# Fitting a minibinder to the helices and loops of TsaE

How does a small protein grip a surface where oily side chains, acidic groups and exposed backbone lie side by side? It has to cover nonpolar atoms without leaving polar ones short of partners. Here an 86-residue minibinder faces that problem on the tRNA threonylcarbamoyladenosine biosynthesis protein TsaE from Porticoccaceae.

Target sequence: MSQVFSKEITGEEAMVQFGESLGHSLCITPIENVPGDFANGALIFFDGDLGAGKTTLCRGVLQAFGHKGAVKSPTYTLVESYILGAAQLHHFDLYRLGDPEELEFIGIRDYLQPGNYCLIEWPNRGAGILPIPDLKVNIGVTKAGRDVKITAETEVGEFMLSQLAERERN

Starting binder: MSELERRKERALRRLKRRVRRRYPGQKGEYGIFLFEKALVKNPDLDPGDIELLEEKIRNLDRRFFRENPKAARVFFEIVREVLREL

Structure prediction before any mutation:
């Protein structure tokens, strides 16, 4: 049975903070002084309507990896890449993708290399080319704000959700 | 708590300590997660059956161990060391 995590979130600041919790669960480094590539990497899909908070969550994730600047969805460029310590993180926005085959032309397979973190907004536009993600994040609208539901699709995803659940208990 | 459950708890505790010392980081923590999951999913498995336990762990995520051969080698060396000492 797939592991699922759900949380209702009110306000942009809370959404960024939750994104940061998620980001910390992805980049578990219990011994912070160990250099090198100990990141497991992950593929994460973000689903939700325009304005639902996908990019706001991605901003939180990037902040957990140490990013200190603005984060905008790369709607026109398709991908924005970040080198954050030992981690490589690639933020995609596929809203304007015309044909999934375009992902092959930009070299999607290089971005999806083991150890890399890939955050993909509008993943349905890449259906047929994109592999199964580790986590699927779905953002729905509720009366009080947003309902964020995260489903693990792989063992790596289950591991990450178990870490998120532990963090959110505190 | 049964004797089998005590052996599993001891094995997991020792594994965590050694993996965190010898292969710190996310890949090591993931290995520990898979080890624990293999024990939970196989309640009657005696951890002294080392080859069977290794097979159960690998089957949880064969791609990870294939794609990370150094991590796999170090992790399973530690697993074998811990289990032989039980």

All structures and binding outcomes here are computer predictions, not measurements. Each candidate carries substitutions in the binder and is compared with the working design, the best so far.

## Helices 2 and 4

Q: In binder helix 4, Phe64 grazes target Asn40 and Glu67 grazes target Pro114. Is the binder improved by Phe64 to Ala with Glu67 to Ala?

A: It appears not; predicted binding worsens sharply. No reliable bound arrangement emerges. These side chains may matter more than their light contacts suggest, though their effects cannot be separated.

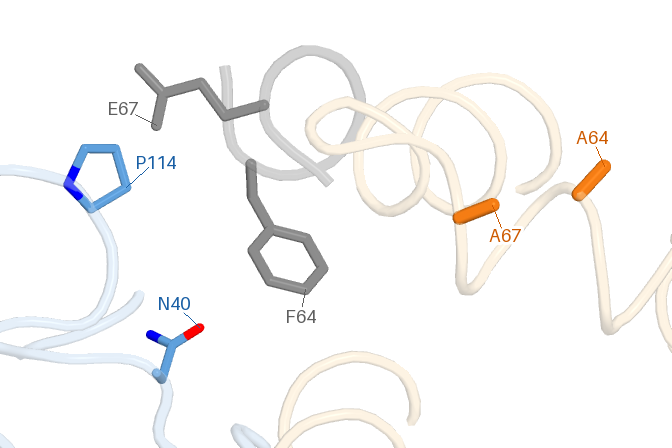
Phe64 to Ala and Glu67 to Ala near target Asn40 and Pro114, with old side chains gray, new ones orange and target residues blue. Throughout, dashed lines are the polar contacts of just the one model drawn; the text counts only contacts that most of the models share.

Q: Phe33, in binder helix 2, rests against target Glu158 and Phe159. Where does Phe33 to Asp land relative to the working design?

A: Far below it in predicted binding, with no dependable placement. Aspartate probably loses the ring's nonpolar contact while bringing negative charge up to a glutamate.

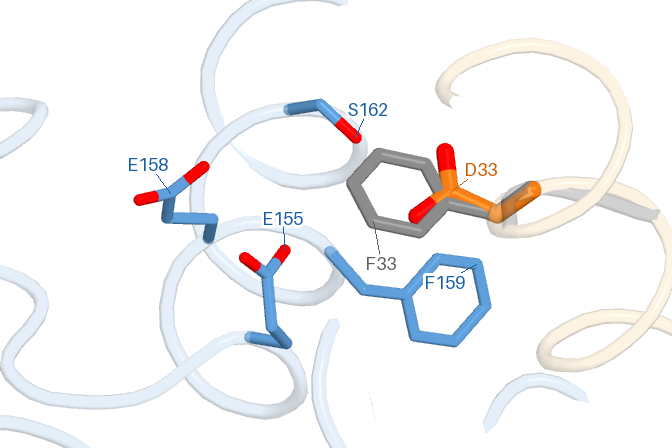
Phe33 to Asp beside target Glu155, Glu158 and Phe159.

Q: Binder loop residue Pro24 touches target Ile31 and Val34, while Tyr30, Phe33 and Lys37 together cover target Glu155, Val156, Glu158 and Phe159. Is binding preserved with Pro24 to Thr, Tyr30 to Met, Phe33 to Asp and Lys37 to Asn?

A: No, it is predicted to fall steeply, and the binder's position becomes uncertain. Asp33 could suffice to explain this, so we learn little about the other substitutions.

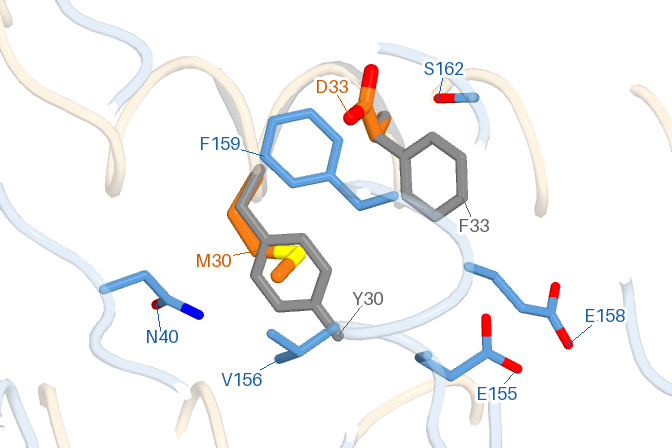
Tyr30 to Met and Phe33 to Asp near target Val156, Glu158 and Phe159.

Q: Binder Lys41, in helix 2, has no consistent target contact. Is Lys41 to Glu positive, negative or null for affinity?

A: Most likely strongly negative, as modelled. No trustworthy complex results, and the contacts don't explain why. Repulsion from the target's acidic patch is one possibility.

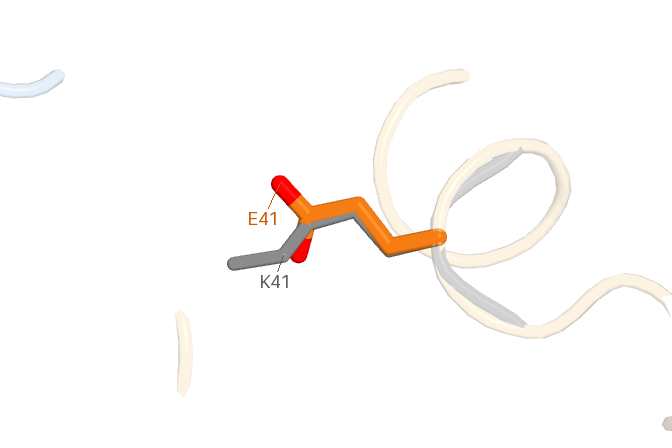
Lys41 to Glu, with no target residue close enough to draw.

Q: Binder Lys27, in helix 2, skims the target loop from Asp37 to Asn40, while binder loop residue Asn68 has no regular partner. How does Lys27 to Phe with Asn68 to Gln rate?

A: Positive for predicted affinity, and both are carried forward. The binder shifts: Phe27 and Ala71 meet target Pro30, Gln68 meets target Phe38, and Phe64 reaches target Ile28. An aromatic ring plausibly suits proline's nonpolar face, but either substitution could be responsible.

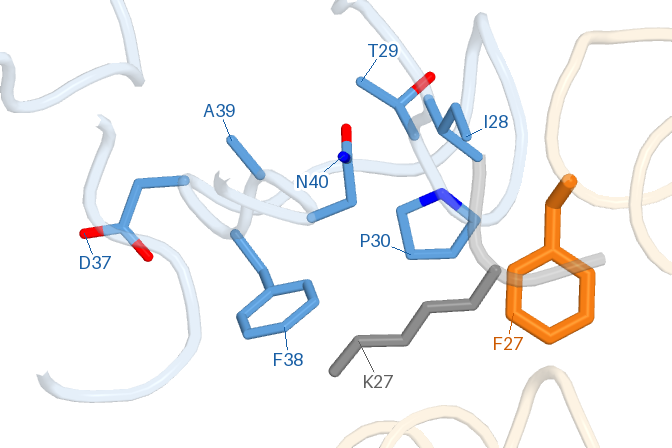
Lys27 to Phe near target Ile28, Pro30 and Phe38.

Q: Binder Gln26, in helix 2, now lies against target Ile28. Does Gln26 to Asp represent an improvement?

A: No, a large predicted regression, without a convincing docked position. A shorter, charged side chain may be costly to bury beside isoleucine, and it cannot donate hydrogen bonds as glutamine's does.

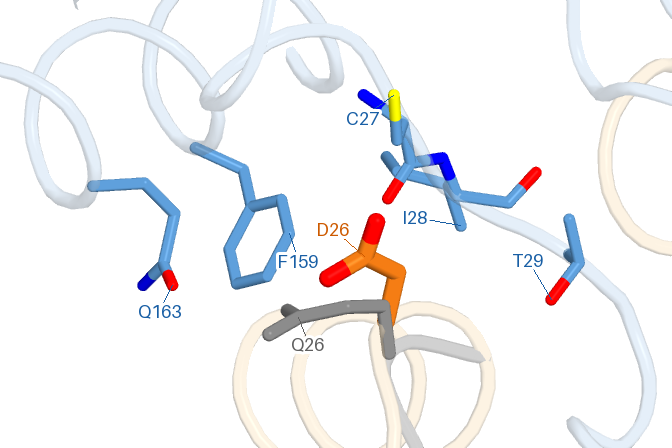
Gln26 to Asp near target Cys27, Ile28 and Gln163.

Q: Binder Lys37, in helix 2, forms salt bridges with target Glu155 and Glu158. Is the binder improved by Lys37 to His?

A: It appears not; computed binding worsens. Histidine still touches Glu155, but the bridges vanish, as does binder Tyr30's hydrogen bond to the target's Val156 backbone. Helix 4 gains contact with target Phe38, which apparently cannot replace lysine's reach and charge.

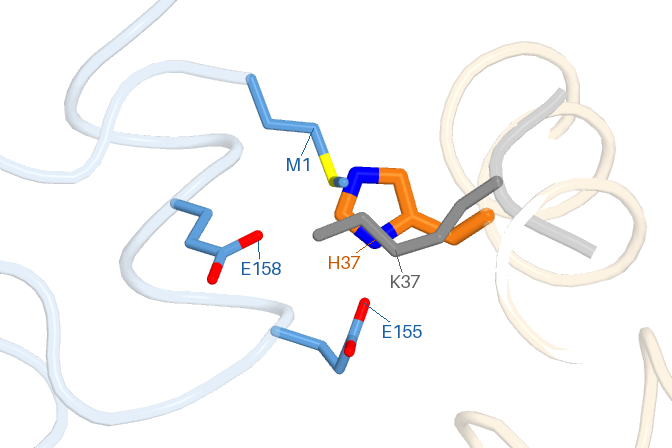
Lys37 to His beside target Glu155 and Glu158.

## The junction of helices 3 and 4

Q: Binder Leu60, in helix 3, brushes target Glu155, and Phe64 leans on target Ile28. Where does Leu60 to Pro with Phe64 to Arg land?

A: Far below the working design, by prediction. The binder moves, and Arg64 meets target Ala42 and Val156 and pairs with Asp134. Meanwhile binder Tyr30 loses its hydrogen bond and Lys37 its bridge to Glu155. Proline may also distort the helix, so the cause is ambiguous.

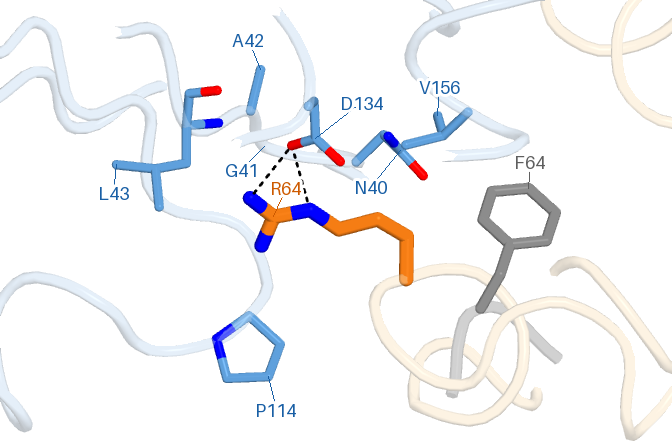
Phe64 to Arg among target Ala42, Asp134 and Val156.

Q: Binder Arg63, in helix 4, sits against target Pro114. Is binding preserved with Arg63 to Met?

A: No, it is expected to drop greatly, and the complex is no longer well defined. Methionine can offer nonpolar contact too, which suggests that arginine's charged, hydrogen-bonding tip matters.

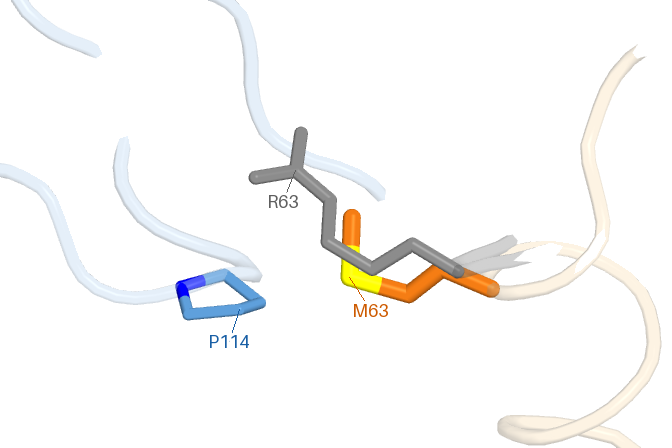
Arg63 to Met beside target Pro114.

Q: Binder Asp61, in the connecting loop, only just reaches target Val156. What is the expected outcome of Asp61 to Glu?

A: Binding is likely impaired. Glutamate keeps that faint contact, while binder Gln26 gains a hydrogen bond to target Cys27 and Tyr30 slips off target Glu155. The cause is unclear, though the shorter aspartate may suit the loop better.

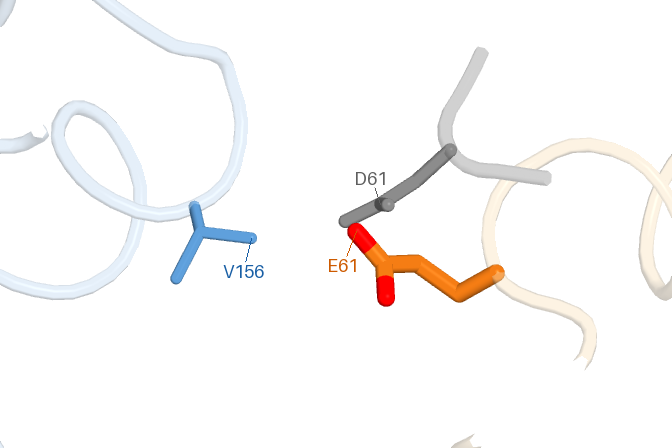
Asp61 to Glu beside target Val156.

## Across the binding face and its margins

Q: Binder Val40, in helix 2, makes no lasting target contact. Is Val40 to Gln positive, negative or null for predicted affinity?

A: Positive, most likely, and it joins the working design. Gln40 finds no partner either, but the binder shifts. Arg63 engages target Phe38 and Ala39, and Phe33 reaches target Glu155, while Tyr30 and Lys37 lose some contacts. The benefit seems indirect, perhaps because glutamine favors a helix more than valine does.

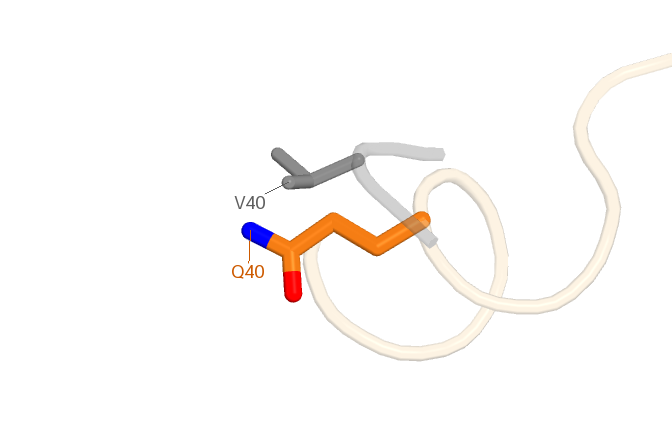
Val40 to Gln, with no target residue within drawing range.

Q: Binder Glu29 touches target Phe159 and Glu67 touches target Phe38, while Glu36 in helix 2 and Lys70 in helix 5 lack stable partners. Do Glu29 to Asp, Glu36 to Arg, Glu67 to Trp and Lys70 to Arg together represent an improvement?

A: Yes, a predicted improvement, and all are kept. In the shifted complex, Trp67 lies against target Phe38 and Pro114, and Arg70 touches target Val34 and hydrogen-bonds to Pro35 and Asp37. Binder Asp29 stays on Phe159, and Arg36 remains unengaged. Better coverage of the target's loops is a plausible reason, but no substitution is tested alone.

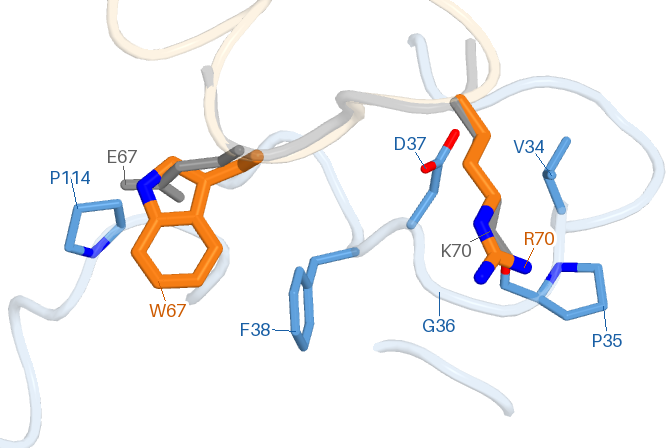
Glu67 to Trp and Lys70 to Arg near target Val34, Pro35, Phe38 and Pro114.

Q: Binder Gly31, in helix 2, has no persistent target contact. Is the binder improved by Gly31 to Leu?

A: It appears so in the prediction, and Leu31 is retained. It makes no regular contact itself, while binder Phe27 gains target Thr29 and some other contacts fade. Replacing flexible glycine may steady the helix or fill space within the binder.

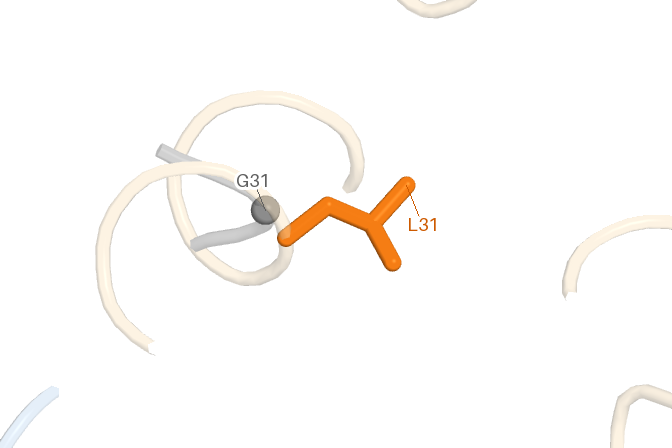
Gly31 to Leu, with no target residue near enough to show.

Q: Binder Leu60 now rests against target Glu155. Where does Leu60 to Phe land relative to the working design?

A: Far below it in modelled binding. The ring still touches Glu155, but binder Tyr30 loses contact with that glutamate, and Lys41 loses a salt bridge it has formed there. New contacts appear at target Pro114 and Gly36, yet the larger ring may crowd the acidic patch.

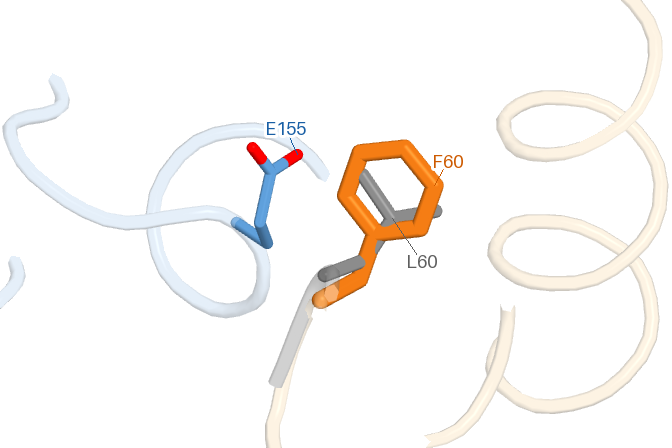
Leu60 to Phe beside target Glu155.

Q: Binder Phe27 covers target Ile28 through Pro30, Phe33 meets Glu158 and Phe159, Leu60 meets Glu155, and Gln68 hydrogen-bonds to the target's Phe38 backbone. Is binding preserved with Phe27 to Ile, Phe33 to Asn, Leu60 to Met and Gln68 to Trp?

A: No, predicted binding is much reduced, with no credible placement. Losing the ring at position 33 is a reasonable suspect, as with aspartate, though any of these substitutions could contribute.

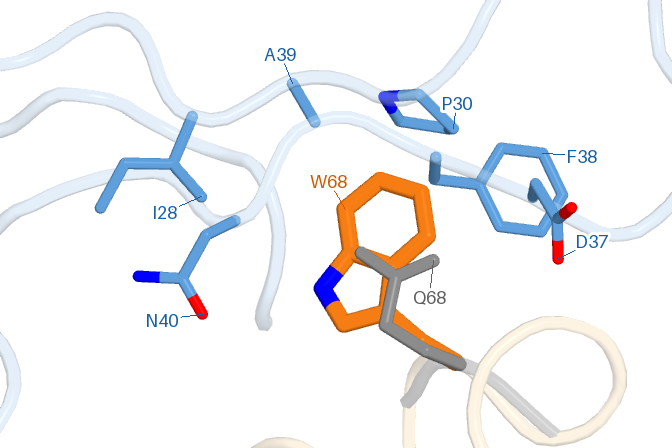
Gln68 to Trp near target Pro30, Asp37 and Phe38.

## The whole interface

The best design is the candidate that adds Leu31 to the previously retained Phe27, Asp29, Arg36, Gln40, Trp67, Gln68 and Arg70. It is predicted to bind far better than the start, with a confidently modelled interface.

Final binder: MSELERRKERALRRLKRRVRRRYPGQFGDYLIFLFRKALQKNPDLDPGDIELLEEKIRNLDRRFFRWQPRAARVFFEIVREVLREL

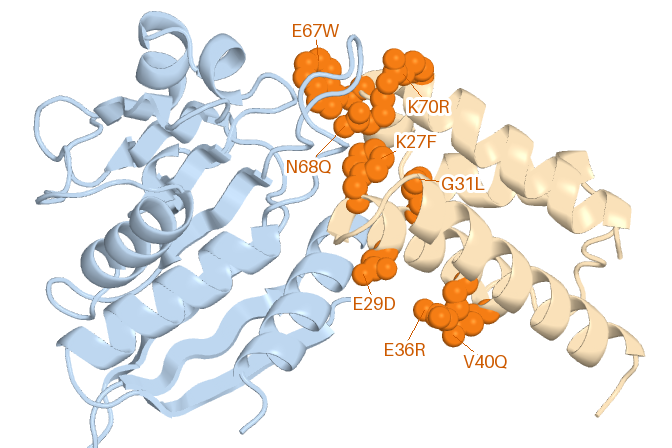
The final complex, with the target pale blue, the binder pale orange and side chains that differ from the start as orange spheres.

The predictions favor an aromatic face on binder helix 2: Phe27 against target Ile28 through Pro30, and Tyr30 and Phe33 around target Phe159. Beside it, they favor a neutral hydrogen-bonding glutamine at position 26 and long, positive side chains at 37 and 41 for the target's Glu155 and Glu158 patch.

For the target's loops, the favored combination places binder Trp67 against Phe38 and Pro114 and Phe64 against Asn40, with Arg63, Gln68 and Arg70 bonding to the target's backbone. Helix-friendly Leu31 and Gln40 appear to help the binder indirectly.

The predictions argue against Asp at binder positions 26 or 33, Glu at 41 or 61, His at 37, Phe at 60 and Met at 63. Above all, they discourage adding negative charge near the acidic patch or giving up the aromatic contact beside it.